Scientist: The target is a TonB family protein from Ponticaulis sp., possibly just one domain of it: MRFERATGVPVRAPIVEYPHRALTRGIEGDCEVSFSIDAAGRPFGVSASCTDEIFARSSARAVEQTLFAAPVRNGVPVGQGNLVYPIQYRLED

The starting binder is a 121-residue nanobody, numbered sequentially rather than by an antibody scheme: EVQLVESGGGLVQPGGSLRLSCAASGRTSNVILYGWFRQAPGKGRELVASIDAESPVTYYPDSVEGRFTISRDNAKRMVYLQMNSLRAEDTAVYYCAAFAPLTGTRVKTYWGQGTQVTVSS

Predicted complex (target, then binder):
Amino acid sequence: MRFERATGVPVRAPIVEYPHRALTRGIEGDCEVSFSIDAAGRPFGVSASCTDEIFARSSARAVEQTLFAAPVRNGVPVGQGNLVYPIQYRLED
Amino acid sequence: EVQLVESGGGLVQPGGSLRLSCAASGRTSNVILYGWFRQAPGKGRELVASIDAESPVTYYPDSVEGRFTISRDNAKRMVYLQMNSLRAEDTAVYYCAAFAPLTGTRVKTYWGQGTQVTVSS
């Protein structure tokens, strides 16, 4: 059975900052940011779930500061709930 | 594409001072954080100082706080570590590191070859 949560589609790539303390400690992680958008594509109800808490604030902030594409019904933009945005933090050496 | 070359290591007596330099070259405009790490024989590599590439924010662990100062000169593409009040336990190979994003939240770490600091009577 397929889950019906949808990936949010940002108008431009979110600005995500790797937490500096995670960089110096060599910590990688994954986050799933849950949120909704209004008809203007503005996110609200933002909550990050991460493999390490060090990433939660940066991930939530990235989504909060991003504008998303709102769906259109009968030519009119509408809000959308139950959205997710995945963020992967990786170090390469 | 970032190359780092450390210099300034050497032999110094306890209580002495030493200044390490790190020359950065290549695509340094993408660097978000510079750090100095050290590794003593039989130990893991540990952070001793970091500095944001575009702000004055620094960090030091307790073991060196008040004794070590990191600084940078972006125009010269240099990062420095001033080490004062040196102790025998500061003996290690010191590495310069640069952290630069590749895409989004992938960050590459670049390391220098290291410079030996020996604190001994």
């Amino acid at each position: 059975m397929r889950f019906e949560r949808a990936t949010g589609v940002p108008v431009r790539a979110p600005i995500v900052e790797y937490p500096h303390r995670a960089l110096t400690r060599g910590i990688e992680g994954d986050c799933e940011v849950s949120f909704s958008i209004d008809a203007a594509g503005r996110p609200f109800g933002v909550s990050a779930s991460c493999t390490d808490e060090i990433f939660a604030r940066s991930s939530a902030r990235a989504v909060e500061q991003t504008l998303f594409a709102a769906p259109v019904r009968n030519g009119v933009p509408v809000g959308q709930g139950n959205l997710v945005y995945p963020i992967q933090y990786r170090l390469e050496d | 594409e970032v190359q780092l070359v450390e210099s300034g290591g050497g032999l110094v007596q306890p209580g002495g001072s030493l200044r390490l330099s790190c020359a950065a070259s290549g695509r340094t405009s993408n660097v978000i954080l510079y750090g100095w790490f050290r590794q003593a024989p039989g130990k893991g590599r540990e952070l001793v100082a970091s500095i944001d590439a575009e702000s004055p924010v620094t960090y030091y662990p307790d073991s060196v706080e008040g004794r070590f100062t990191i600084s940078r000169d972006n125009a010269k593409r240099m990062v420095y570590l001033q080490m004062n009040s040196l102790r025998a336990e500061d003996t290690a190979v010191y590495y310069c590191a640069a952290f630069a994003p590749l895409t989004g939240t992938r960050v590459k770490t670049y390391w220098g070859q290291g410079t030996q600091v020996t604190v001994s009577s």

Where does it sit?

Colleague: Across a helix and a strand of the target. The binder's I32, L33, F37, L47, D52 and F99 meet the helix at H20, L23 and T24, while CDR3 runs alongside the strand from I87 to E92 and reaches nearby V16 and Y18. All structures and effects here come from comparing computed models, with nothing measured. Each mutant is judged against the parent, meaning the best design so far.

Scientist: What does P101→L in CDR3 do?

Colleague: It is predicted to improve binding, so L101 joins the parent. Neither side chain keeps in contact with the target, and the binder's T109 even loses a backbone hydrogen bond to the target's E92. Replacing rigid proline may let the loop settle differently, but the contacts don't explain the gain.

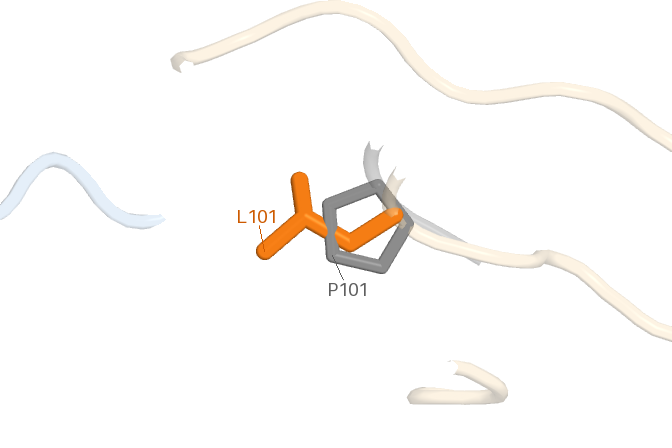
P101→L, with no target residue near enough to draw; in close-ups the old side chain is gray, the new one orange and target residues blue. The close-ups each come from a single predicted structure, whose polar contacts are dashed; only those that persist from model to model count as bonds in the text.

Scientist: And S50→Y, in CDR2?

Colleague: That mutant is a far poorer predicted binder. Serine only grazes the target's T24, whereas tyrosine presses against both H20 and T24. Despite the added contact, the ring is probably too bulky for the space beside the helix.

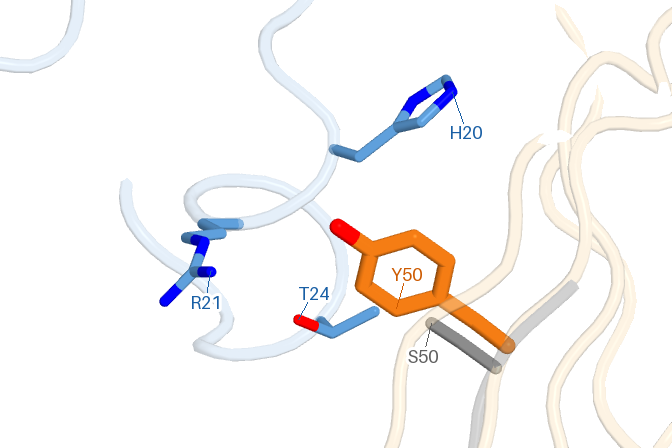
S50→Y with the target's H20, R21 and T24.

Scientist: What about L33→G in CDR1?

Colleague: It is predicted to bind much more weakly. Leucine rests against the target's H20 and L23, and with glycine the model finds no reliable way to dock the nanobody. Glycine removes that nonpolar surface and loosens the backbone, either of which could matter.

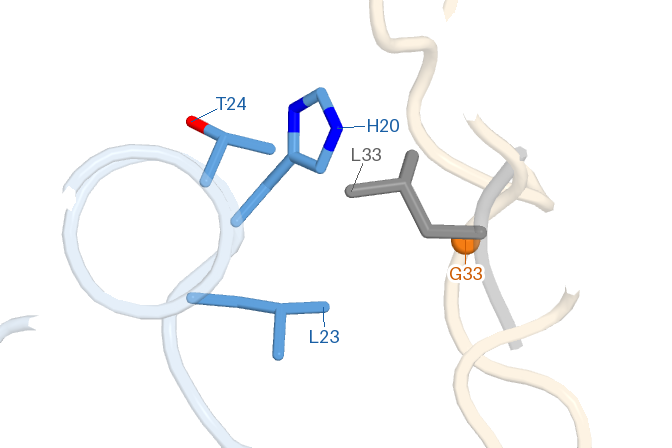
L33→G with the target's H20, L23 and T24.

Scientist: Suppose L33→E comes together with R106→K in CDR3.

Colleague: The pair is predicted to impair binding severely. In the parent, L33 covers the target's H20 and L23, while R106 lies against R90 and forms a salt bridge with E92. The mutant's placement is too uncertain to read contacts from. Lysine keeps its position positive, so a charge beside the target's L23 is the likelier culprit, though this mutant can't separate the two.

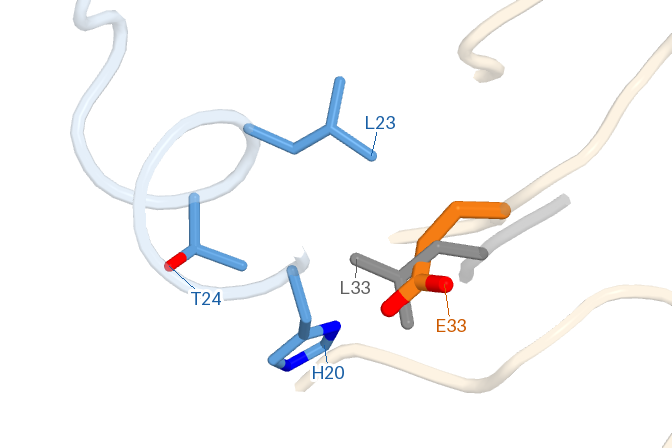
L33→E with the target's H20, L23 and T24.

Scientist: How does Y59→F in CDR2 fare?

Colleague: Predicted binding is essentially unchanged, and the parent keeps tyrosine. Either ring leans on the target's R21, which suggests that the hydroxyl adds little here.

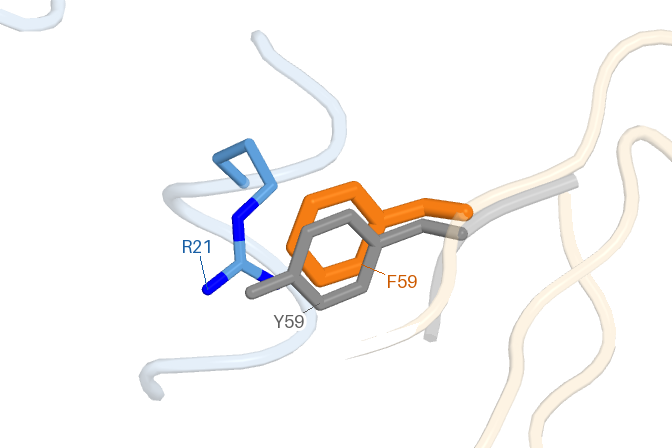
Y59→F with the target's R21.

Scientist: What happens with L33→Q plus F99→M in CDR3?

Colleague: Together they are predicted to diminish binding sharply. The parent's L33 touches the target's H20 and L23, and its F99 touches L23 and T24. With a polar amide and a flexible chain in their places, no dependable complex emerges. The nonpolar cover over L23 may be disrupted, but neither mutation can be singled out.

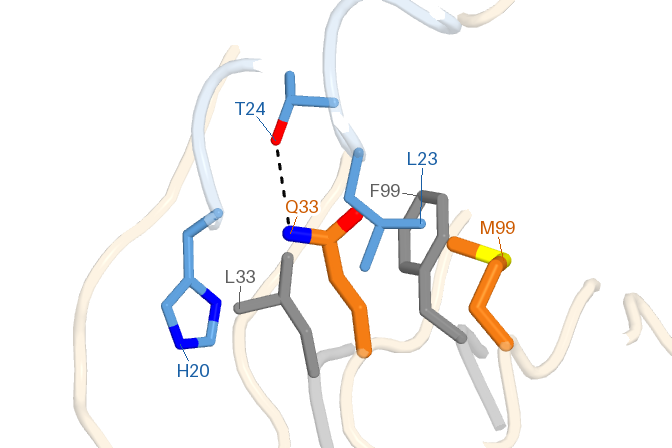
L33→Q and F99→M with the target's H20, L23 and T24.

Scientist: And T105→N, further along CDR3?

Colleague: It makes no real difference to predicted binding and isn't retained. Like threonine, asparagine touches the target's V16 and hydrogen-bonds to the backbone of Q88. It gives up the contact with Y89 and the backbone hydrogen bond with R90, and the binder's V107 slips off L91. What it preserves may be enough.

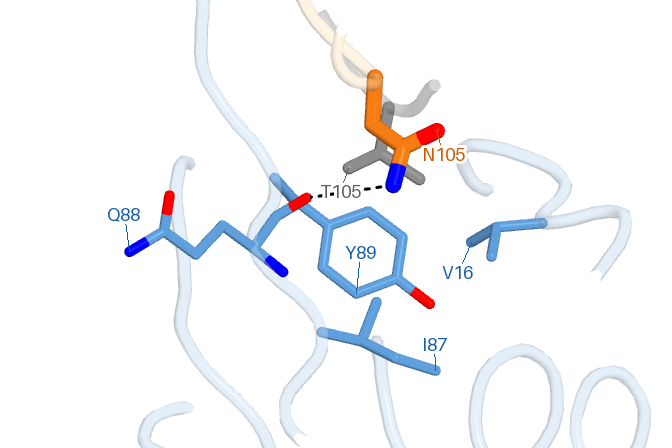
T105→N with the target's V16, I87, Q88 and Y89.

Scientist: What does L102→R in the same loop do?

Colleague: The mutant is predicted to bind about as well as the parent, which stays. Leucine lies against the target's E92, and arginine adds a salt bridge to that contact. However, the binder's R106 loses its own bridge to E92, so the glutamate seems merely to change partners.

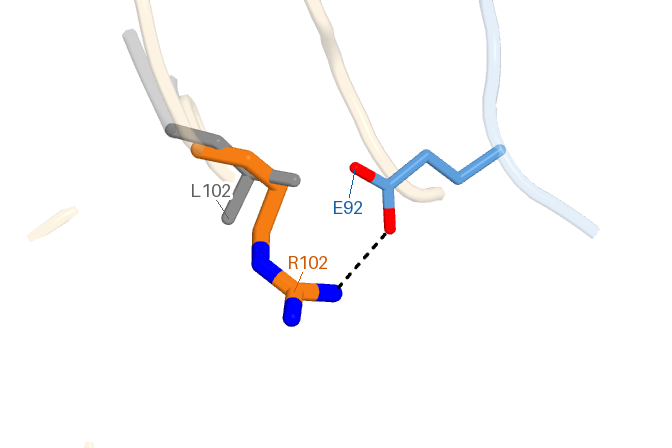
L102→R with the target's E92.

Scientist: And its neighbor, T103→S?

Colleague: Predicted binding holds level, so threonine remains. Neither residue has a lasting contact with the target, and the lost methyl group presumably has little to do at the interface.

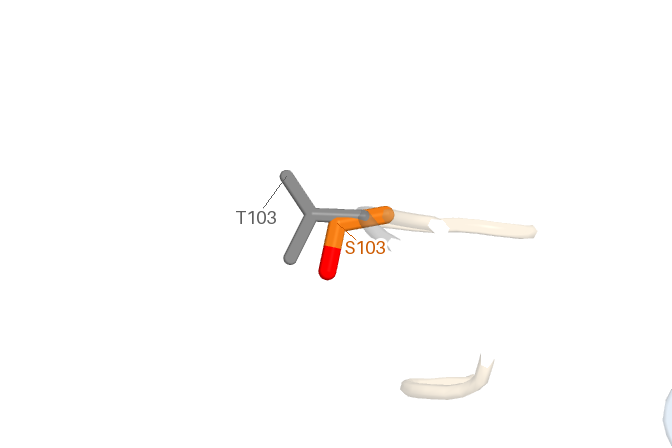
T103→S, with no target residue close enough to be shown.

Scientist: What about L33→E by itself?

Colleague: It gives a much poorer predicted binder. Glutamate still touches the target's H20 and even hydrogen-bonds to it, but the contact with L23 disappears. The binder's F37 also leaves T24, although T109 regains its backbone bond to E92. The new hydrogen bonds apparently can't replace leucine's nonpolar fit. This mutation alone could account for the earlier loss alongside R106→K.

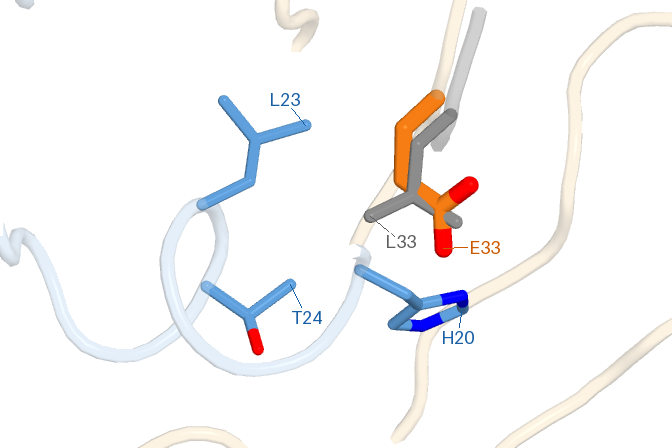
L33→E alone, with the target's H20, L23 and T24.

Scientist: How about F99→I with G104→A, both in CDR3?

Colleague: Binding is predicted to be far weaker. The parent's F99 sits against the target's L23 and T24, and G104 just brushes V16, but the mutant can't be placed with any certainty. Branched isoleucine may fill the ring's space badly, or alanine may restrict the loop; the pair leaves that open.

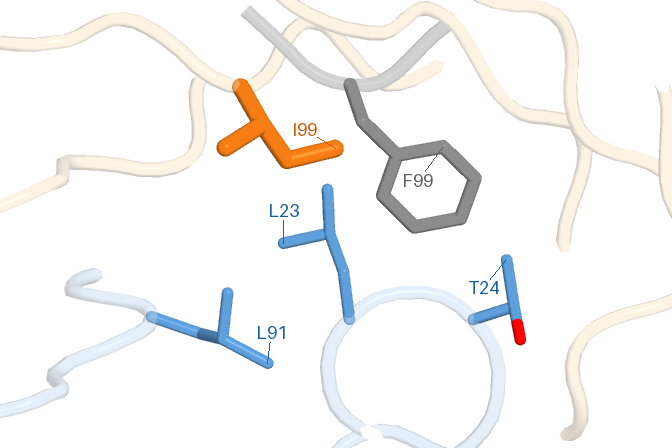
F99→I with the target's L23, T24 and L91.

Scientist: And G104→D?

Colleague: That is predicted to boost binding, and D104 passes into the parent. Where glycine hardly reaches the target's V16, aspartate nestles against it and hydrogen-bonds to its backbone. A short carboxylate side chain is a good acceptor for an exposed backbone NH. This added anchor seems to outweigh the loss of contact between the binder's V107 and the target's L91.

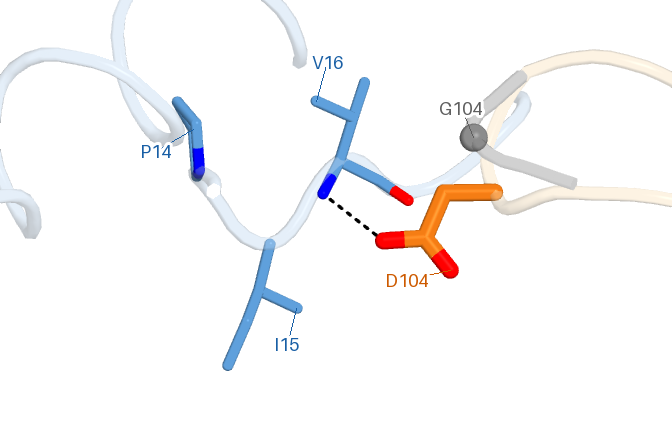
G104→D with the target's P14, I15 and V16.

Scientist: What comes of R106→N and V107→K together in CDR3?

Colleague: They are predicted to impair binding greatly. In the parent, R106 forms a salt bridge with the target's E92, while V107 tucks against Y18 and L23 and pairs its backbone with R90 and E92. The mutant has no trustworthy bound arrangement. Asparagine removes a charge partner and lysine brings a long, charged chain to a hydrophobic spot, so either could contribute.

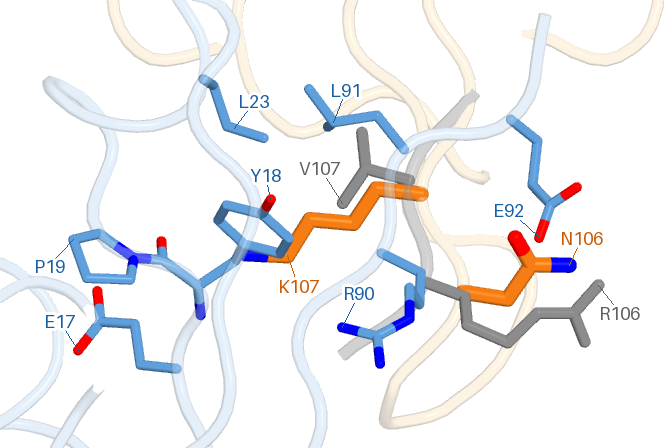
V107→K and R106→N laid onto the parent's pose, with target residues including Y18, L23, R90, L91 and E92.

Scientist: And F99→M combined with L102→V?

Colleague: This mutant is also predicted to bind far more weakly. The parent's F99 meets the target's L23 and T24, and L102 meets E92, but the model can't settle on a complex once they change. Since position 102 tolerates arginine, I suspect the missing aromatic ring, without being able to isolate it.

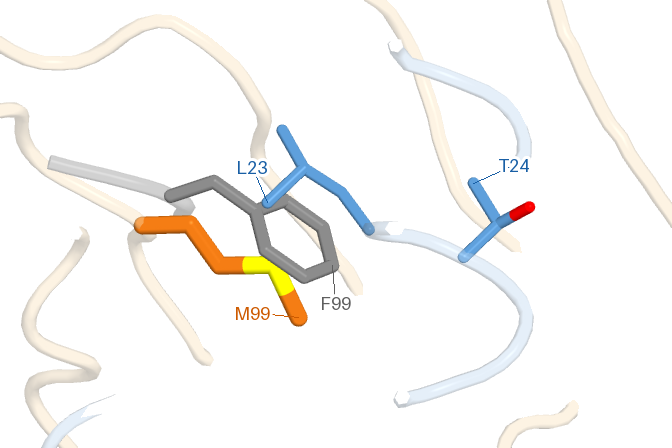
F99→M with the target's L23 and T24.

Scientist: Back in CDR1, what does I32→Y do?

Colleague: It is predicted to diminish binding steeply. Isoleucine lies against the target's L23, and with tyrosine the docking becomes unreliable. The longer ring and its hydroxyl may not fit where a compact aliphatic side chain does.

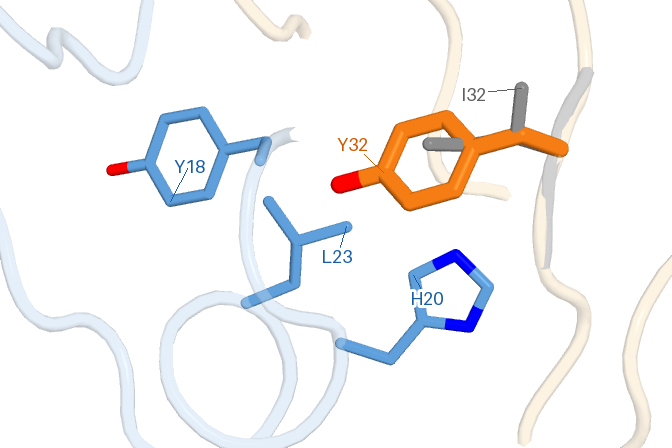
I32→Y laid onto the parent's pose, with the target's Y18, H20 and L23.

Scientist: What about L102→I with T109→R, in CDR3?

Colleague: The mutant is predicted to bind more tightly, and both mutations carry forward. Threonine only skims the target's E92, whereas R109 lies along L91, makes a backbone hydrogen bond with E92 and forms a salt bridge with D93. Position 102 nearly lets go of E92. The binder's F99 and V107 gain contact with L91, while F99 leaves T24 and K108 leaves E92. Arginine's long stem and positive tip suit a leucine near an aspartate, though the gain belongs to the pair.

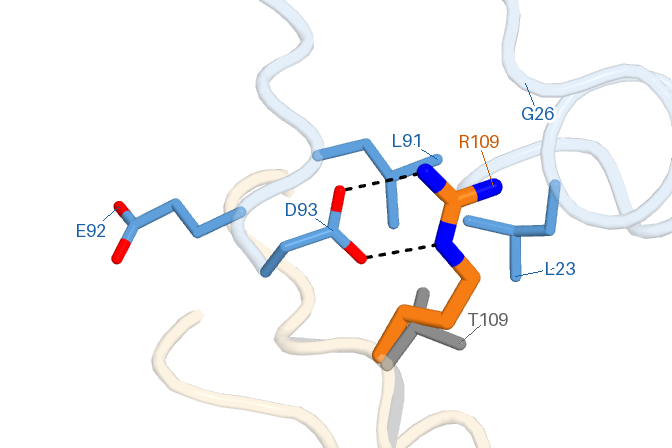
T109→R with the target's L23, G26, L91, E92 and D93.

Scientist: And S50→D in CDR2?

Colleague: Predicted binding stays about the same, so the parent keeps serine. Aspartate turns a faint touch on the target's T24 into a fuller contact and forms a salt bridge with R21, and the binder's F99 returns to T24. It seems small enough to fit where tyrosine doesn't, but the cost of taking its charge out of water may cancel the benefit.

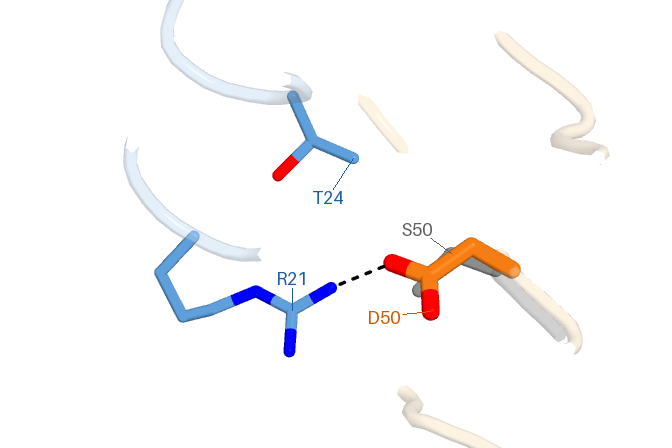
S50→D with the target's R21 and T24.

Scientist: What happens with F99→Y and R106→G in CDR3?

Colleague: The result is a poorer predicted binder, and the parent stands. Tyrosine keeps phenylalanine's contacts with the target's L23 and L91. Glycine loses the salt bridge to E92 and only grazes R90, and the binder's D104 loses its hold on V16. The binder's I102 and K108 now touch E92, and W111 hydrogen-bonds to D93, apparently without making up the difference. A looser loop lacking arginine is a plausible cause, but the added hydroxyl could contribute too.

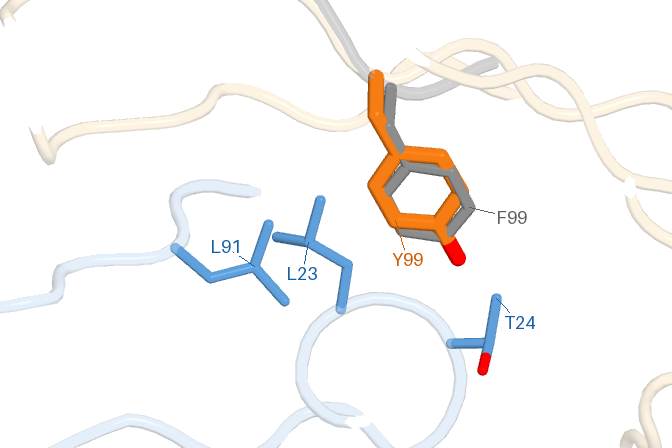
F99→Y with the target's L23, T24 and L91.

Scientist: Which design is best overall?

Colleague: The one carrying P101→L, L102→I, G104→D and T109→R. It is a far better predicted binder than the start, and its interface is modelled with confidence. Its sequence is: EVQLVESGGGLVQPGGSLRLSCAASGRTSNVILYGWFRQAPGKGRELVASIDAESPVTYYPDSVEGRFTISRDNAKRMVYLQMNSLRAEDTAVYYCAAFALITDTRVKRYWGQGTQVTVSS

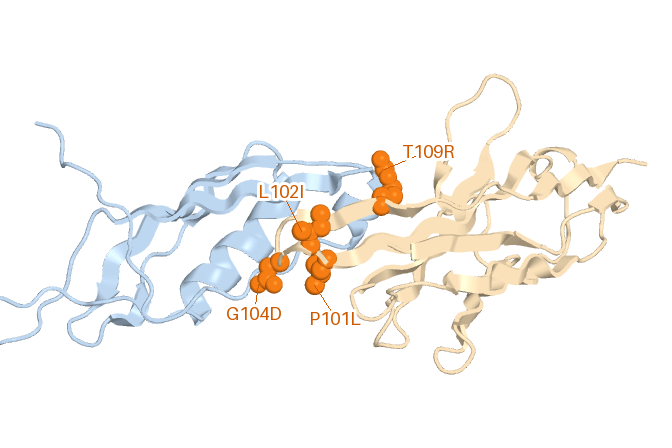
The final complex, with the target pale blue, the binder pale orange and side chains that differ from the start as orange spheres.

Scientist: So what does this target want from a binder?

Colleague: The predictions favor a close nonpolar fit around the target's L23, supplied by the binder's L33, F99 and V107, with F37 and L47 against T24. The case for leucine at 33 is the most direct, since glycine and glutamate each cost heavily. An aromatic ring at 99 and valine at 107 look preferable, but that evidence comes from paired mutations. On the helix, the binder's D52 hydrogen-bonds to H20 and its Y59 meets R21, where phenylalanine also serves.

Along the target's strand, the predictions favor a CDR3 that pairs backbone to backbone, with a small polar residue at 105, aspartate at 104 for the backbone of V16, and arginines at 106 and 109 for E92 and D93. Leucine is preferred to proline at 101, while 102 and 103 allow some variation. Avoid bulky rings at 32 and 50, and avoid stripping or charging the nonpolar side chains around L23. An extra salt bridge brings no assured gain in predicted binding, particularly when it displaces an existing one.